Binder substitutions against a bacterial Sel1 repeat family protein

Target: MKSATHATSLFTAIPLSLLLLAGCSSTTQQEEQLNNPDWVMEKVEEAYKKKEYERAFHLLFPVAVAGDARAQYTLGYLYHHGFGVEKDDQQAMQWIQRAAAQGHAKAIKALKNR

Starting minibinder: NAEQLAKTTDEFAEILKKTIKENKKRLKELKKELAKTTSKKKRKEIKDALQETAIVNQQYINALKGVLKVRAELAQ

Structure prediction before any mutation:
């Protein structure tokens, strides 16, 4: 049994008698991690420590777009330093402002120290 | 304003759609590499990359759904 690119076999609602487009899937852990950004933020930290900045940006972007304030602050940090993305202080400020609007302490401090 | 929000959501949607296509291509490439790899250590690394890429791509898909919902609301 192989993990698949297509509709993952995590279609747990698919009855065994209806072997339709049963995709190979990785694991049931994927569903829990899909709803928990903490796993993704841990991977971002790992990538950052290894200086894998393009990977860190790739991991971080959808979480920031979805509204996670930690991710928004971190994405602003990446834009400010040009880590994994071309340096862009205008983008950095916009992302930091989004995080601060949600009460993120470091983002608020960053706006005060301007 | 509504014009700037629409522009931002369209830009996000474009990035998300492009990256989803790239993630799907990467998943296919990783599966091909796994099929050719016999080293236990290397197979573990490829399986970990498959898991990460699949999970992150679902987050891209979910983010796209959210962005498209906002865009549809702006069109009303």
């Amino acid at each position: 049994m192989k993990s698949a690119t297509h509709a993952t076999s995590l279609f747990t609602a698919i009855p065994l008698s209806l072997l339709l487009l049963a995709g190979c899937s990785s694991t049931t852990q994927q569903e829990e991690q899909l709803n928990n950004p903490d796993w993704v933020m841990e991977k971002v930290e790992e990538a950052y420590k290894k200086k894998e900045y393009e990977r860190a940006f790739h991991l971080l972007f959808p979480v920031a777009v979805a509204g996670d304030a930690r991710a928004q602050y971190t994405l602003g940090y990446l834009y400010h330093h040009g880590f994994g993305v071309e340096k862009d202080d205008q983008q950095a400020m916009q992302w930091i402002q989004r995080a601060a609007a949600q009460g993120h302490a470091k983002a608020i401090k960053a706006l005060k120290n301007r | 304003n509504a014009e700037q929000l629409a522009k931002t959501t369209d830009e996000f949607a474009e990035i998300l759609k492009k990256t989803i296509k790239e993630n799907k291509k990467r998943l296919k490439e990783l599966k091909k590499e796994l099929a050719k790899t016999t080293s236990k250590k290397k197979r573990k690394e490829i399986k970990d990359a498959l898991q990460e890429t699949a999970i992150v791509n679902q987050q891209y898909i979910n983010a796209l759904k959210g962005v498209l919902k906002v865009r549809a609301e702006l069109a009303q």

All structures and changes in binding described here were predicted, not measured.

1. The starting design was the first template. This mutant had tyrosine in place of Arg26, leucine in place of Gln58 and isoleucine in place of Gln59. Only Gln59 had a steady contact, with the target's Pro62. The mutant ranked far lower. No reliable pose emerged, leaving the cause unclear.

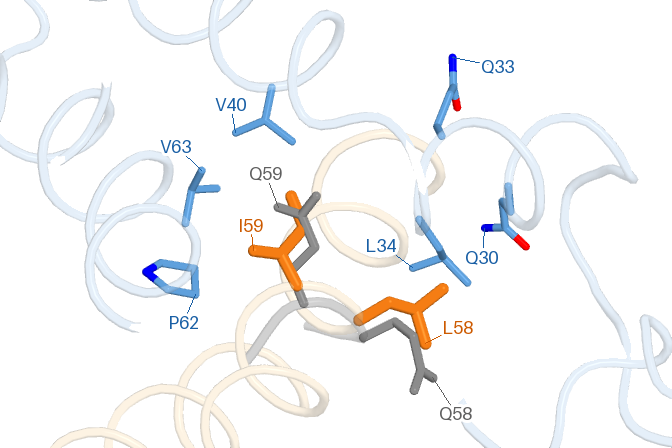
Binder Ile59 and Leu58 with target Leu34, Val40 and Pro62; old side chains are gray, new ones orange and target residues blue. Only one of the repeated predictions is pictured each time, with dashes for its possible hydrogen bonds; the text goes by what most predictions agree on, which may be fewer bonds.

2. Arginine went in place of Gln58, alanine in place of Gln59 and glutamine in place of Ala63, which like Gln59 had rested on target Pro62. The result ranked far lower. The binder sat differently, with Arg58 on target Gln30, Ala59 on Pro62 and Gln63 only grazing the target. Polar glutamine may have suited Ala63's nonpolar site poorly.

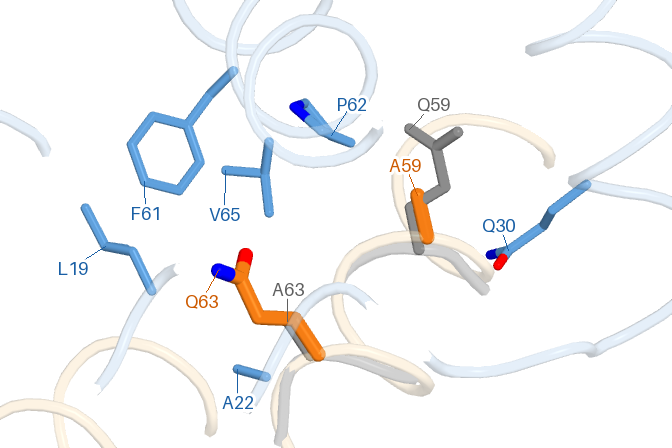
Binder Ala59 and Gln63 with target Phe61, Pro62 and Val65.

3. The substitutions were arginine in place of Asn23, tyrosine in place of Arg26 and aspartate in place of Glu52. Asn23 had hydrogen-bonded to target His58, while Glu52 lay against target Trp39 and Leu59 and formed a salt bridge with Arg55. This mutant also ranked far lower. Shorter Asp52 kept the bridge but lost both nonpolar contacts, and Arg23 merely leaned on His58. Binder Tyr60 lost its hydrogen bond to the His58 backbone. Together these losses probably outweighed new contacts elsewhere.

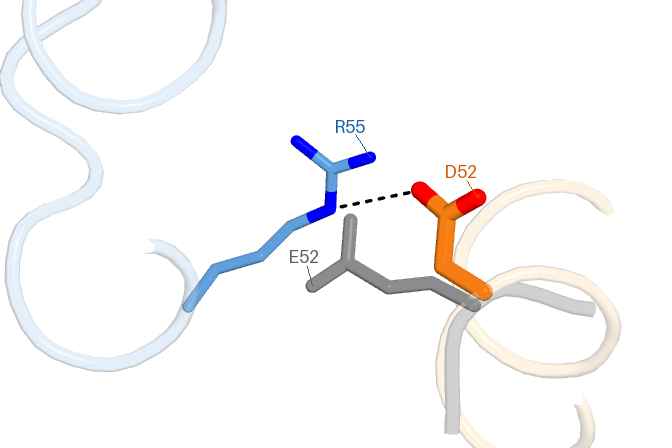
Binder Asp52 with target Arg55.

4. Aspartate in place of Glu52 came with leucine in place of Arg26 and methionine in place of Ile55, another partner of target Trp39. The ranking fell far below the template's. No dependable pose was found, perhaps because both residues on that tryptophan had changed.

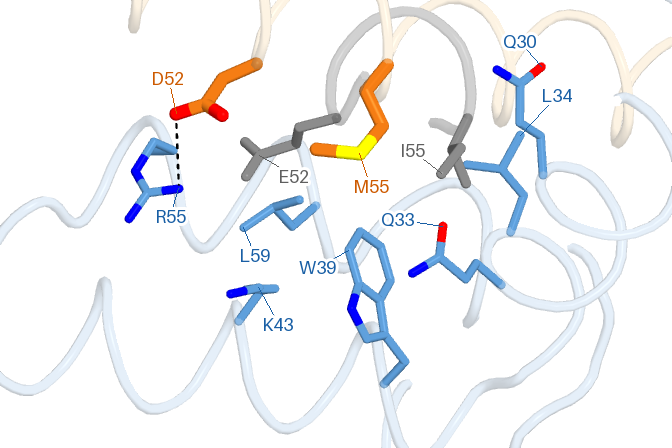
Binder Met55 and Asp52 with target Trp39, Arg55 and Leu59.

5. Alanines went in place of Lys31 and Gln58, neither a steady contact, and phenylalanine in place of Gln59, beside target Pro62. The mutant ranked far lower. Ala58 met target Leu34, and Phe59 covered Leu34, Val40, Pro62 and Val63. However, the binder shifted: its Phe12 left target Val65 and Trp95, and its Ile15 left Phe61. Packing gained by helix 3 apparently came at the expense of helix 2.

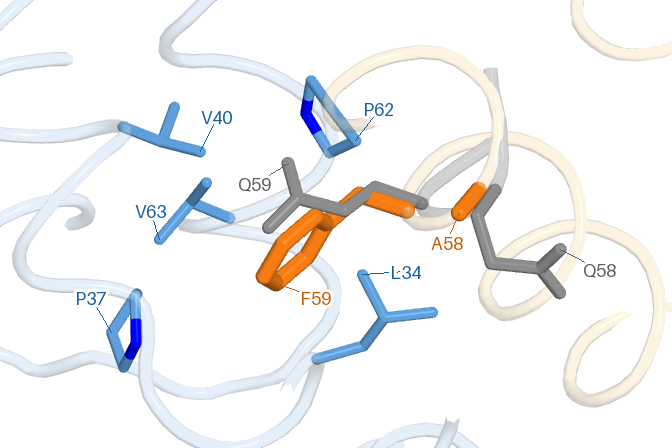
Binder Phe59 and Ala58 with target Leu34, Val40, Pro62 and Val63.

6. This mutant carried leucine in place of Phe12, threonine in place of Gln51 and leucine in place of Glu52. Phe12 had touched target Val65 and Trp95, Glu52 had paired with Arg55, and Gln51 had no regular partner. It ranked far lower. Its pose was uncertain, and removal of the salt bridge was one plausible cause.

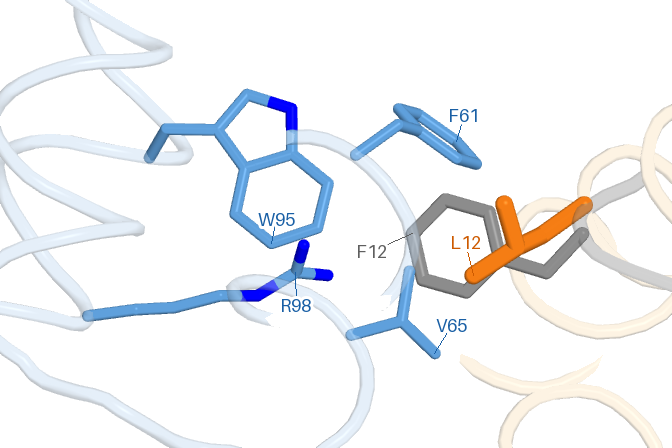
Binder Leu12 with target Phe61, Val65, Trp95 and Arg98.

7. Alanine in place of Gln58, which lacked a steady contact, was tested alone. It ranked higher and became the template. Ala58 settled against target Leu34, and in the shifted pose binder Gln59 hydrogen-bonded to that leucine's backbone. A small, helix-favoring side chain probably let helix 3 fit better against this nonpolar patch.

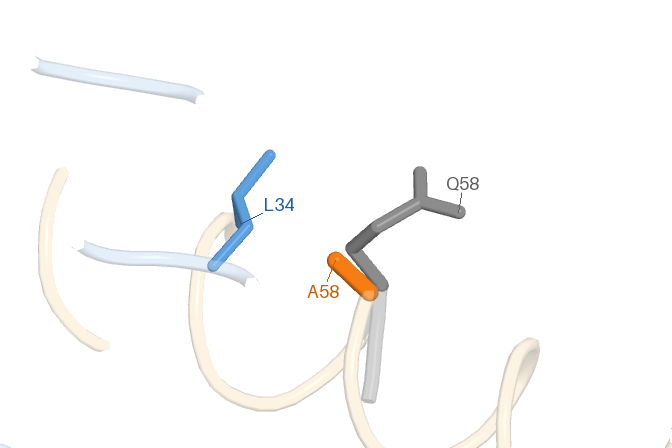
Binder Ala58 with target Leu34.

8. Next came glutamine in place of Leu16, phenylalanine in place of Gln59 and valine in place of Ala63. On the target, Leu16 had touched Phe61, Gln59 had touched Leu34, Val40 and Pro62, and Ala63 had touched Pro62 and Val65. The combination ranked far lower. The binder adopted another pose, with Gln16 off Phe61, Phe59 on it and Val63 over at target Cys24. Added polarity at 16 or bulk at 63 could have upset the original fit.

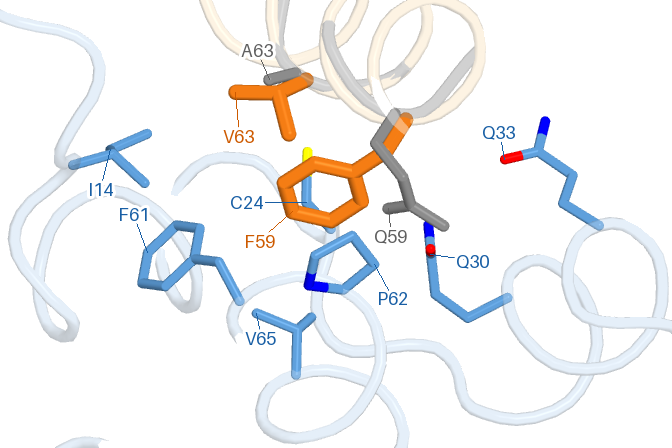
Binder Phe59 and Val63 with target Cys24, Phe61, Pro62 and Val65.

9. The sole substitution was arginine in place of Val56, which lay against target Leu59. It ranked far lower. No credible pose remained; a long, charged side chain was probably hard to accommodate against the leucine.

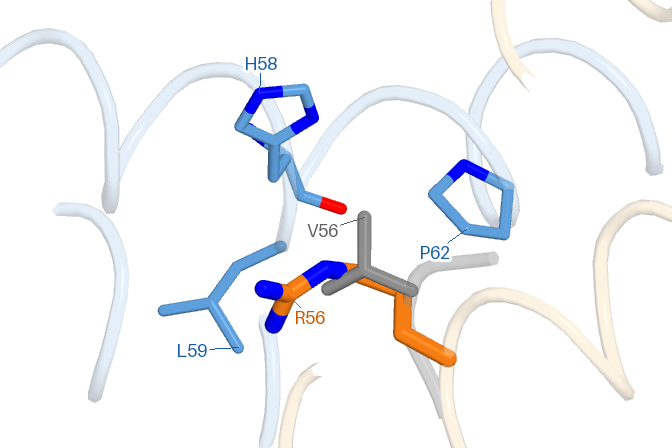
Binder Arg56 with target His58, Leu59 and Pro62.

10. Alanine in place of Val56 trimmed the same contact with target Leu59. This too ranked far lower. The pose was again unresolved, suggesting that this template relied on valine's packing.

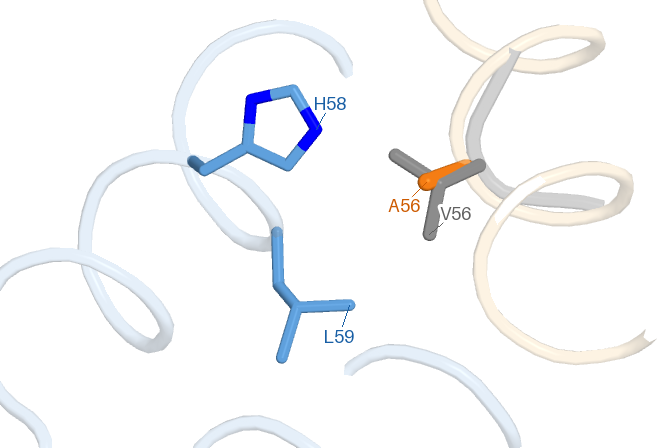
Binder Ala56 with target His58 and Leu59.

11. Phenylalanines went in place of Leu5 and Gln59, and glutamate in place of Phe12. Leu5 had no steady partner, Phe12 touched target Phe61, Val65 and Trp95, and Gln59 touched Leu34, Val40 and Pro62. The mutant ranked higher, and all three substitutions were carried forward. Glu12 formed a salt bridge with target Arg98, Phe59 spread over Leu34, Pro37, Val40 and Pro62, and Phe5 made no lasting contact. Binder Tyr60 lost its bond to the His58 side chain. The new bridge may have secured helix 2, which had slipped alongside Phe59 in mutant 5, though no substitution was isolated.

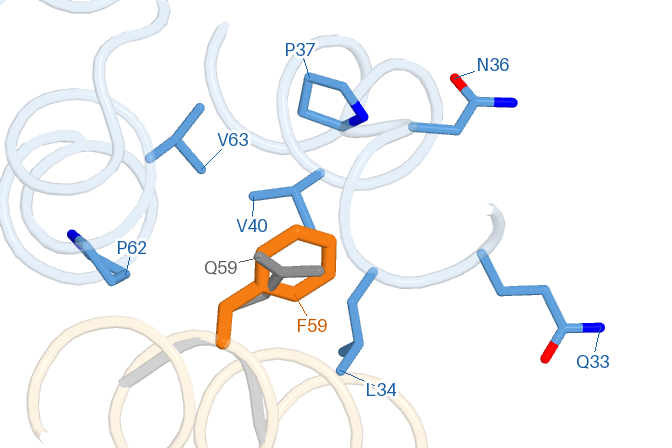
Binder Phe59 with target Leu34, Pro37, Val40 and Pro62.

12. Glutamate went in place of Gln51, which had no consistent target contact. The mutant ranked about level with the template, which was retained. Although the pose shifted, Glu51 found no partner either, so its charge probably mattered little.

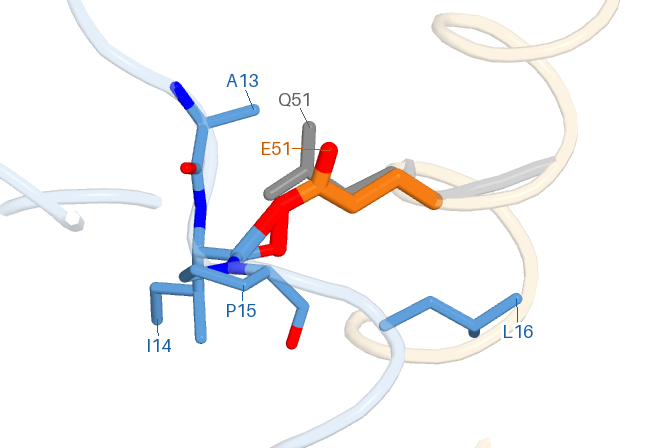
Binder Glu51 with target Ala13, Ile14, Pro15 and Leu16.

13. Tryptophan in place of Glu52, valine in place of Ile55 and threonine in place of Val56 altered the residues facing target Trp39, Arg55 and Leu59. They ranked far lower. No pose could be trusted, plausibly because the salt bridge and the surrounding packing were disturbed together.

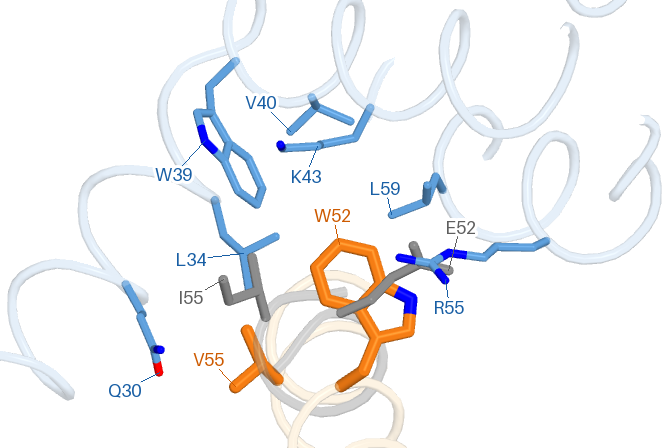
Binder Trp52 and Val55 with target Trp39, Arg55 and Leu59.

14. Leucine went in place of Tyr60, which hydrogen-bonded to the target's His58 backbone and nestled against His58, Phe61 and Pro62. The ranking was far lower. The mutant had no well-defined pose. Leucine lacks both the hydroxyl and the broad ring, and either could have been needed.

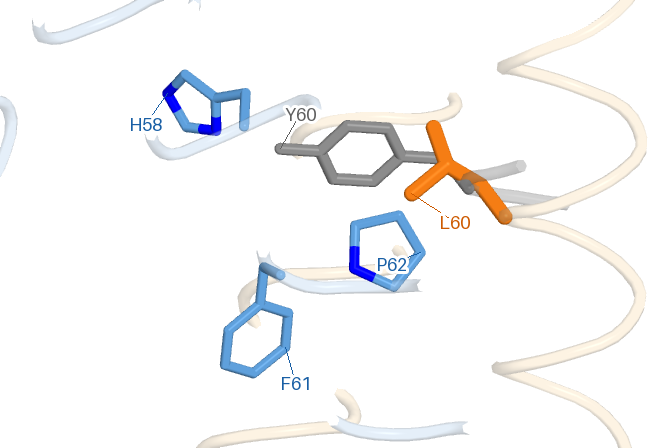
Binder Leu60 with target His58, Phe61 and Pro62.

15. Glycine in place of Gln4 removed a helix 1 side chain with no steady target contact. The ranking was essentially unchanged, and the template stayed. The pose moved, but Gly4 remained unpartnered, suggesting that this position contributed little here.

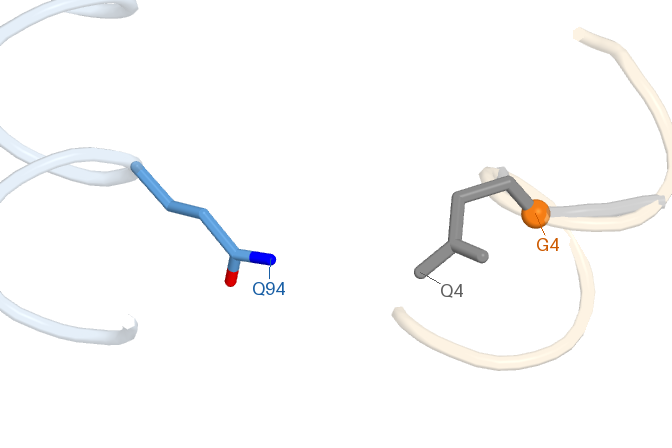
Binder Gly4 with target Gln94.

16. This mutant had leucine in place of Ala13, arginine in place of Thr19 and alanine in place of Val56. Ala13 had no regular contact, Thr19 brushed target His58, and Val56 rested on Leu59. It ranked higher and became the template. Arg19 lay against His58, Ala56 only skimmed Leu59 and Pro62, and Leu13 had no steady partner. The shifted pose brought binder Gln4 onto target Gly67 and Gln102, with a hydrogen bond to Gln72. Since Ala56 alone had ranked far lower on an earlier template, these contacts or the substitutions from mutant 11 may have compensated for it.

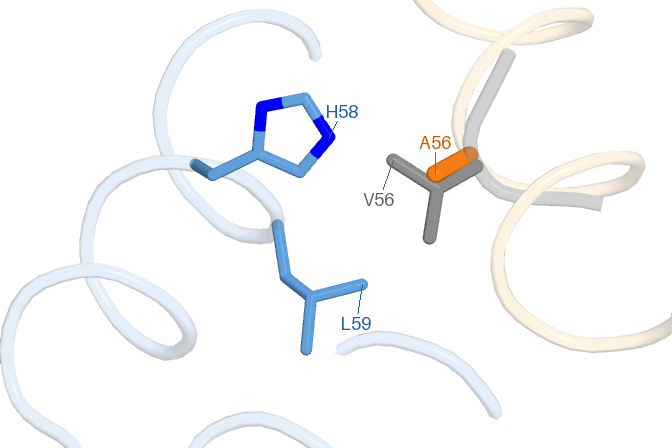
Binder Ala56 with target His58 and Leu59.

17. Alanine went in place of Gln4, lysine in place of Gln51 and methionine in place of Glu52. Gln4 had bonded to target Gln72, Gln51 had grazed Trp39, and Glu52 had paired with Arg55 despite the like charge of nearby Glu46. The mutant ranked far lower. It gave no convincing pose, possibly because two polar anchors were lost at once.

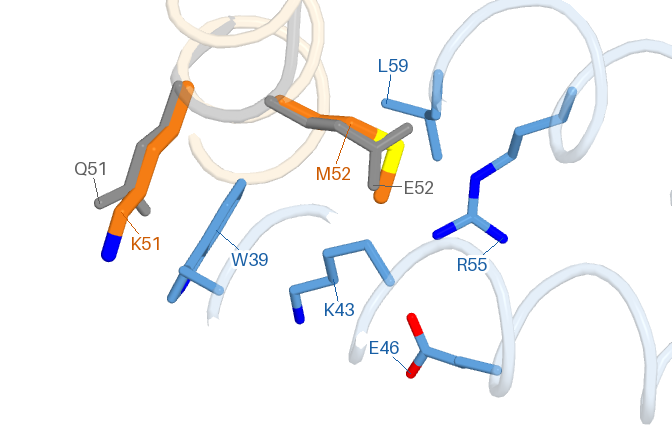
Binder Met52 and Lys51 with target Trp39, Glu46 and Arg55.

Mutant 16 was the best design overall, ranking far higher than the start, with a confidently predicted interface.

Final sequence: NAEQFAKTTDEELEILKKRIKENKKRLKELKKELAKTTSKKKRKEIKDALQETAIANAFYINALKGVLKVRAELAQ

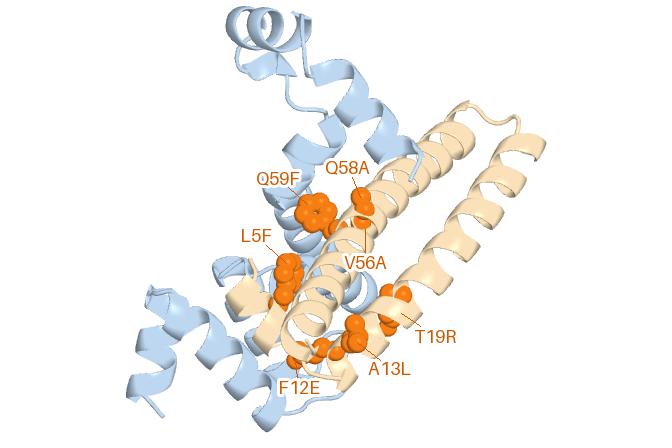
The final complex, with the target pale blue, the binder pale orange and side chains that differ from the start as orange spheres.

The predictions favored nonpolar packing around the target's Phe61 and Pro62, flanked by salt bridges to its Arg55 and Arg98. On binder helix 3, they favored Tyr60 for its ring and hydrogen bond, small alanines at 58 and 63, and Ile55 against target Trp39. Glu52 supplied both charge and reach; every mutant replacing it ranked far lower, though each carried other substitutions. Phe59 covered the target's Leu34, Pro37 and Val40, but was favored only alongside Glu12 and Phe5.

On helix 2, the preferred design had Glu12 paired with target Arg98, nonpolar Ile15 and Leu16 on Phe61, and long Arg19 against His58. Helix 1 added Gln4 at target Gln72, and Phe5 on Val65 and Ala66.

The predictions argued against leucine at binder position 60, arginine at 56 and, less directly, a polar residue at 16 or a larger one at 63. Valine was the safer choice at 56 in earlier templates, and alanine was tolerated only with other changes.